# Side-chain changes in a nanobody against an XRE family transcriptional regulator

Target, an XRE family transcriptional regulator: MEDVAAIGAGIRRARKDAGITQRTLADLTGTSPRTIHAIETGTGNPSLATVVAAANAVGLHLRTADD

Starting nanobody, numbered sequentially along the chain: EVQLVESGGRLVRTGGSLRLSCAASGDIFSIVEMGWFRQAPGKEREVVAEILVVNGATWHADFVKGRFTISRDNAKNTVYLQMNSLKPEDTAVYYCAAEEYDWYTYQYKHWGQGTQVTVSS

All structures and binding effects here are model predictions, so experiments might show something different.

1. Carrying D102->I + W103->V + Y106->M, the binder is predicted to bind far worse than its parent, the starting design. In the parent's CDR3, D102 only grazes target Q22, W103 pairs its backbone with target Q22 and R23, and Y106 rests against target K16, G19 and I20. The variant cannot be placed reliably, so no single change can be blamed.

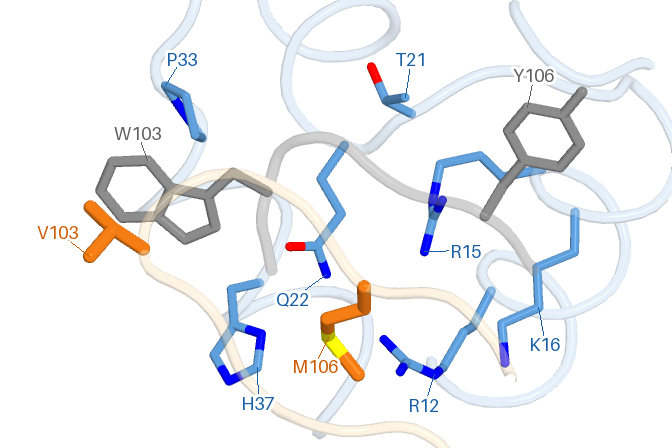
Y106->M and W103->V overlaid on the parent's pose near target K16, Q22 and P33, with old side chains gray, new ones orange and target residues blue. Only one of the repeated predictions is pictured each time, with dashes for its possible hydrogen bonds; only those that persist from model to model count as bonds in the text.

2. Variant N55->Y + Y101->F + W103->N is predicted to lower affinity sharply. In the parent, CDR2 residue N55 hydrogen-bonds to the backbone of target T41, while Y101 and W103 lie against target H37 and P33. No dependable pose emerges to show which contacts survive.

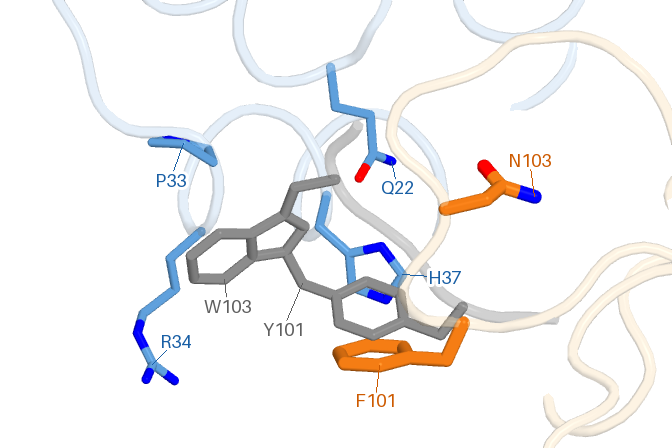
W103->N and Y101->F overlaid on the parent's pose, with target Q22, P33, R34 and H37.

3. The Y101->H + W103->Q variant is a stronger predicted binder than the parent. Binder H101 stays against target H37 and adds a hydrogen bond to it. Binder Q103 keeps the backbone pairing and the contact with target P33, and gains a hydrogen bond to target R23. Polar side chains may suit these polar neighbors, though neither change is tested alone. This variant becomes the parent.

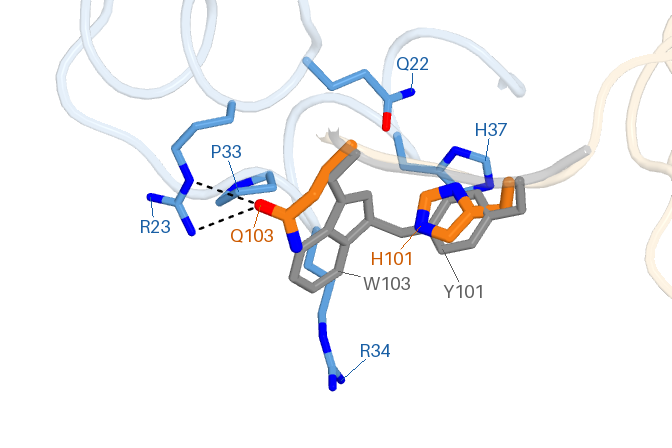
W103->Q and Y101->H beside target Q22, R23, P33 and H37.

4. When L52->I + E99->D + H101->Y is modeled, the complex is stabilized. The restored tyrosine lies against target Q22, R34 and H37, and the shorter D99 keeps the salt bridges to target R12 and K16. In CDR2, I52 retains target T41 but leaves R12. Binder V32 and V54 gain packing on target H37 and T43, while binder E50 loses its bridge to target K16. A closer overall fit may explain the gain, and all three changes are carried forward.

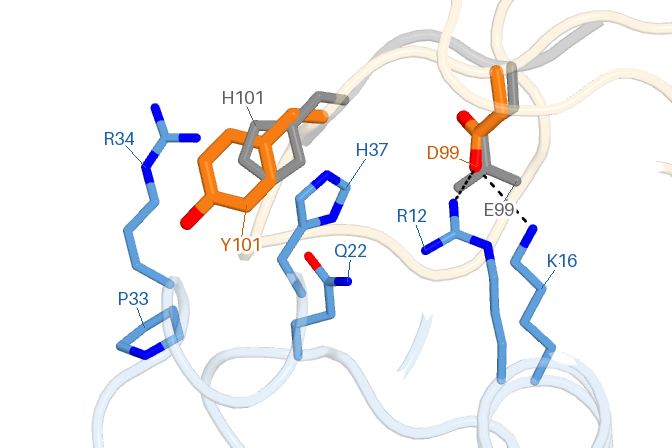
H101->Y and E99->D with target R12, K16, Q22, R34 and H37.

5. Y101->W + Q103->S on the binder: predicted binding is down against the parent. W101 hydrogen-bonds to target Q22 and H37, but the small S103 gives up packing on target R23 and P33 and backbone bonds with T21 and Q22. Binder D99 also loses its bridge to target R12. The new hydrogen bonds apparently fail to cover these losses.

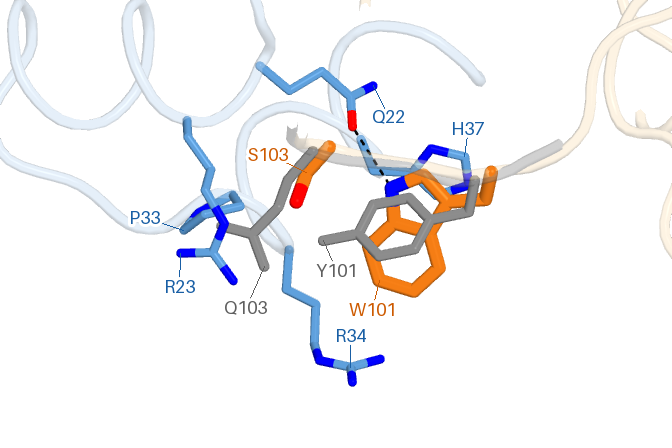
Q103->S and Y101->W among target Q22, R23, P33 and H37.

6. With Y101->Q + Y108->Q, the binder is expected to bind worse than the parent. Q101 keeps target H37 but loses Q22 and R34, perhaps for want of a broad ring. Binder Y108 only brushes target R13 and K16, and its replacement finds no lasting partner. Binder K109 also comes close to target K16, a potentially repulsive pairing.

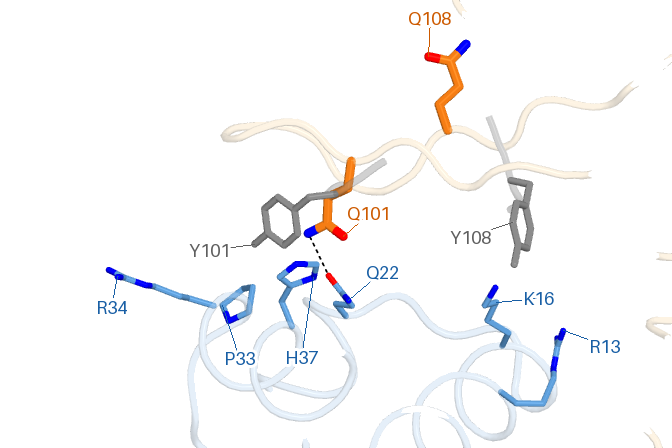
Y101->Q and Y108->Q with target R13, K16, Q22, R34 and H37.

7. Variant E50->W is computed to be strongly affinity-lowering. This CDR2 position trades a salt bridge with target R13 for packing on A9 and R13. Meanwhile binder E33, V47 and Y106 lose their packing on target R12, R13 and K16, respectively, which suggests that the bulky indole disturbs the fit along this helix.

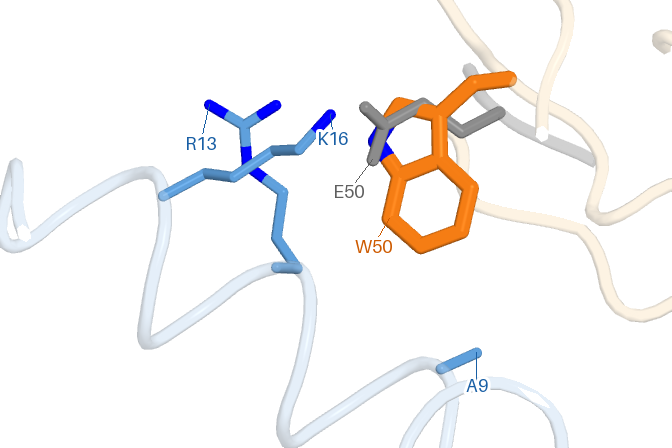
E50->W beside target A9, R13 and K16.

8. The E50->D + I52->Q + Q103->H variant is a far weaker predicted binder than the parent. The changes shorten the acid that reaches target R13, put a polar group where isoleucine meets target T41, and replace the glutamine bonded to target R23. Without a trustworthy pose, the cause remains open.

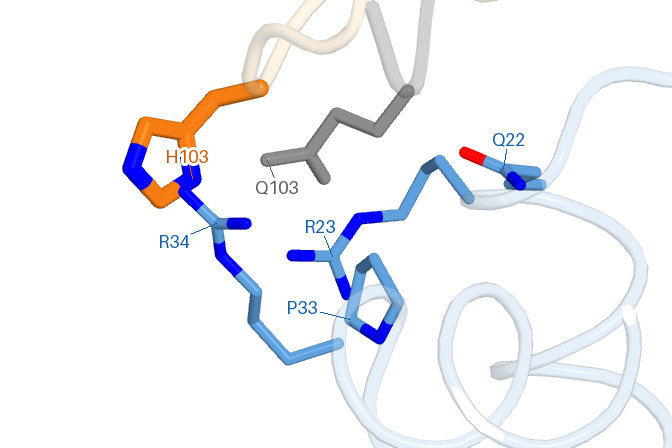
Q103->H overlaid on the parent's pose, near target Q22, R23 and P33.

9. When V32->T + Q103->D is modeled, the complex is greatly destabilized. D103 forms a salt bridge with target R23 but loses the backbone bonds with T21 and Q22. In CDR1, T32 hardly reaches target H37, and binder D99 loses its bridge to target R12. Matching a nearby charge evidently does not guarantee a better interface.

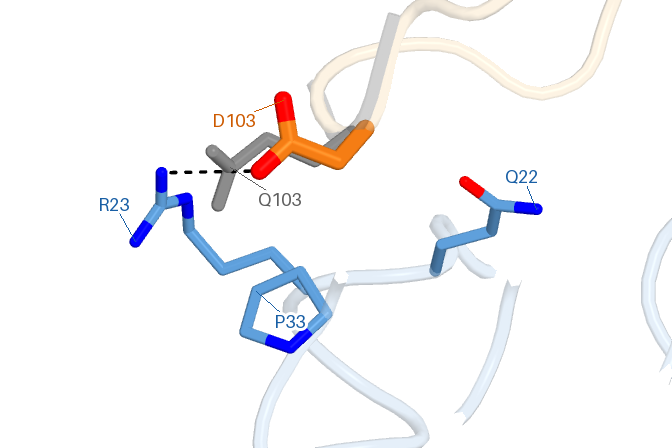
Q103->D with target Q22, R23 and P33.

10. W59->E + Q103->W + Y104->L on the binder: predicted binding falls far below the parent's. The changes remove the rings that binder W59 and Y104 lay against target R13 and R23, and return position 103 to tryptophan. Aromatic faces often pack well against arginine, so their loss may matter, but the variant's pose is too uncertain to tell.

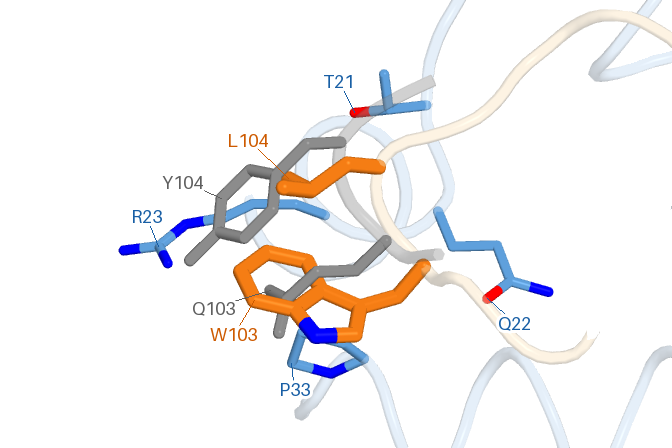
Q103->W and Y104->L overlaid on the parent's pose, with target T21, Q22, R23 and P33.

11. Carrying Y104->R + Y108->H, the binder is predicted to bind much worse than the parent. R104 scarcely contacts target R23, whose charge it shares, and H108 has no stable contact. Binder Q103 loses backbone bonds with target T21 and R23, and binder K109 approaches the like-charged target K16. A regained bridge from binder E50 to that lysine does not appear to compensate.

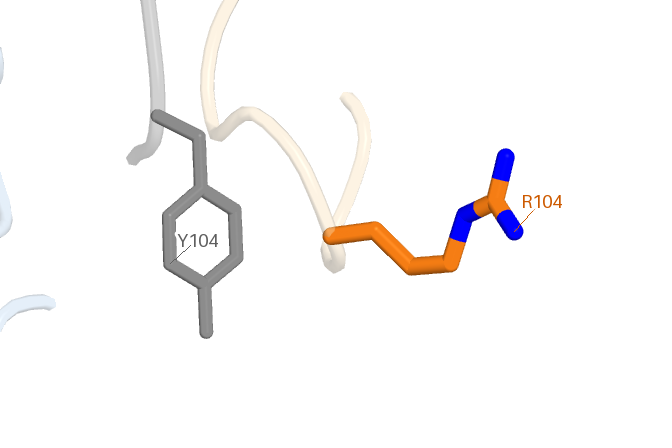
Y104->R, with the parent overlaid on the variant's pose and no target residue near enough to draw.

12. Variant V32->A + V54->S + Q103->L is predicted to reduce affinity greatly. In the parent, V32 sits against target H37 and V54 against target T41 and T43. Smaller residues offer less packing surface, and leucine lacks glutamine's hydrogen-bonding amide. Any of these could contribute, but no reliable pose distinguishes them.

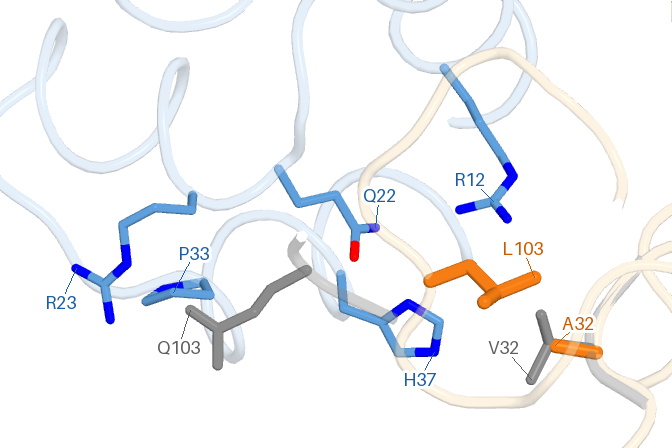
Q103->L and V32->A overlaid on the parent's pose, near target Q22, R23, P33 and H37.

13. The V54->N + D99->Y + T105->N variant is modeled as a much weaker binder than the parent. Tyrosine cannot replace the salt bridges from binder D99 to target R12 and K16, a plausible cost. However, binder V54 also provides packing, while T105 skims target R15 and T21, and the variant's uncertain placement leaves their roles unresolved.

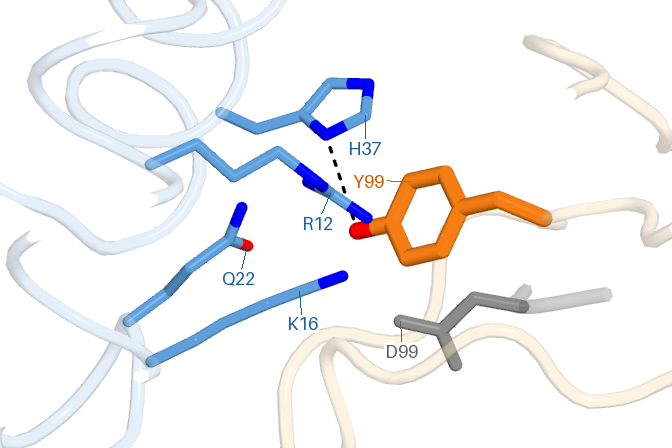
D99->Y with target R12, K16, Q22 and H37.

14. Modeling V32->Q + Y101->T strongly destabilizes the complex. T101 hydrogen-bonds to and packs against target R12, in place of the tyrosine's contacts with target Q22, R34 and H37. Q32 makes only glancing contact with that same histidine. Losing cover over this patch probably outweighs the new bond.

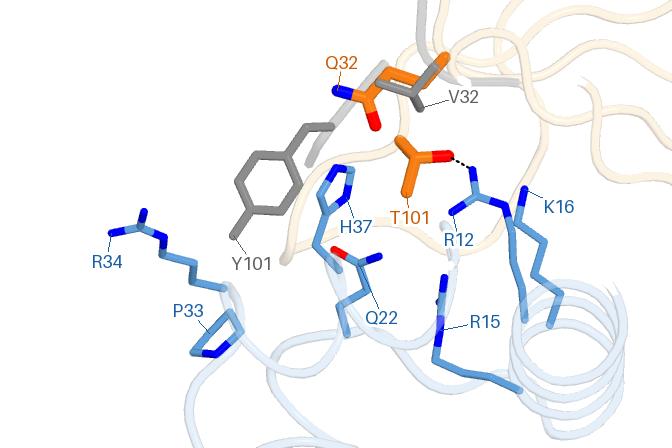
Y101->T and V32->Q among target R12, Q22, R34 and H37.

15. V54->I on the binder: predicted binding is about level with the parent's. The larger side chain keeps contact with target T43 but not T41, suggesting some tolerance for branched hydrophobic residues here. The parent keeps its valine.

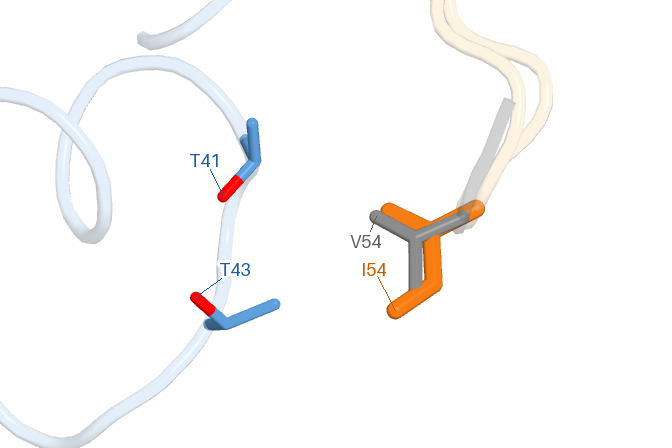
V54->I beside target T41 and T43.

16. With Y104->V, the binder is expected to bind far worse than the parent. Tyrosine lies against target R23, which valine hardly reaches. Binder Y101, Q103 and Y106 also lose packing on target R34, R23 and K16, respectively. This isolated change suggests that the ring helps seat much of CDR3.

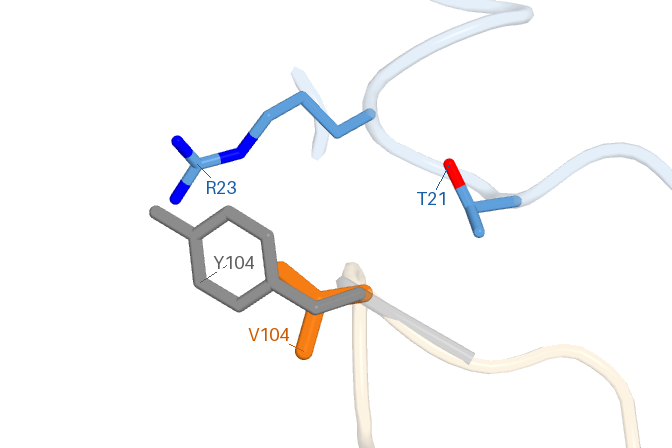
Y104->V near target T21 and R23.

17. Variant E50->T is predicted to enhance affinity. T50 gives up the salt bridge to target R13, and binder E33 loses its bridge to target K16. In exchange, binder Y108 hydrogen-bonds to target R13 and packs against K16, while binder Y106 gains a backbone hydrogen bond with that lysine. Unlike tryptophan, a small neutral residue may let CDR3 settle against the helix. The change is kept.

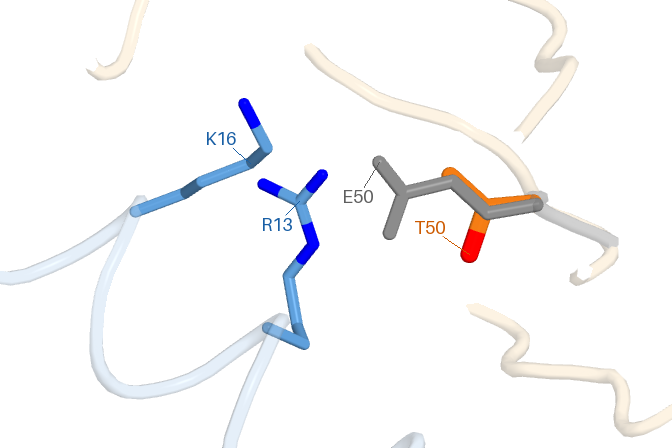
E50->T with target R13 and K16.

The best design overall is variant 17, predicted to bind far better than the start, with a confidently modeled interface. Its net changes are E50->T + L52->I + E99->D + W103->Q.

Final sequence: EVQLVESGGRLVRTGGSLRLSCAASGDIFSIVEMGWFRQAPGKEREVVATIIVVNGATWHADFVKGRFTISRDNAKNTVYLQMNSLKPEDTAVYYCAADEYDQYTYQYKHWGQGTQVTVSS

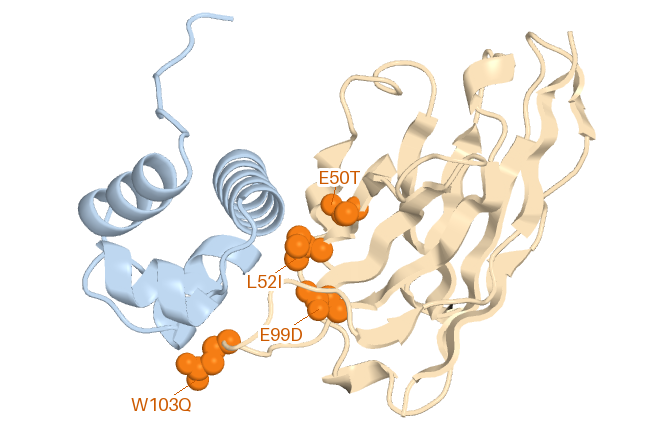
The final complex, with the target pale blue, the binder pale orange and side chains that differ from the start as orange spheres.

The predictions favor a binder that meets the target's basic R12, R13 and K16 with both acids and aromatic rings. Binder E33 and D99 supply the salt bridges, while W59, Y106 and Y108 supply packing. Binder position 50 does best with a small, neutral threonine, even at the cost of a salt bridge.

Elsewhere, they favor tyrosine at binder 101 against target Q22, R34 and H37, glutamine at 103 with its backbone bonded to target R23, and tyrosine at 104 against that arginine. Branched hydrophobic residues at binder 32, 52 and 54 cover target H37 and T41, and binder N55 bonds to the latter's backbone. Many of these preferences rest on combined changes. The clearest things to avoid, each seen in isolation, are a bulky ring at binder 50 and loss of the ring at 104. More broadly, the predictions disfavor adding a hydrogen bond or charge pair at the expense of CDR3's packing and backbone contacts.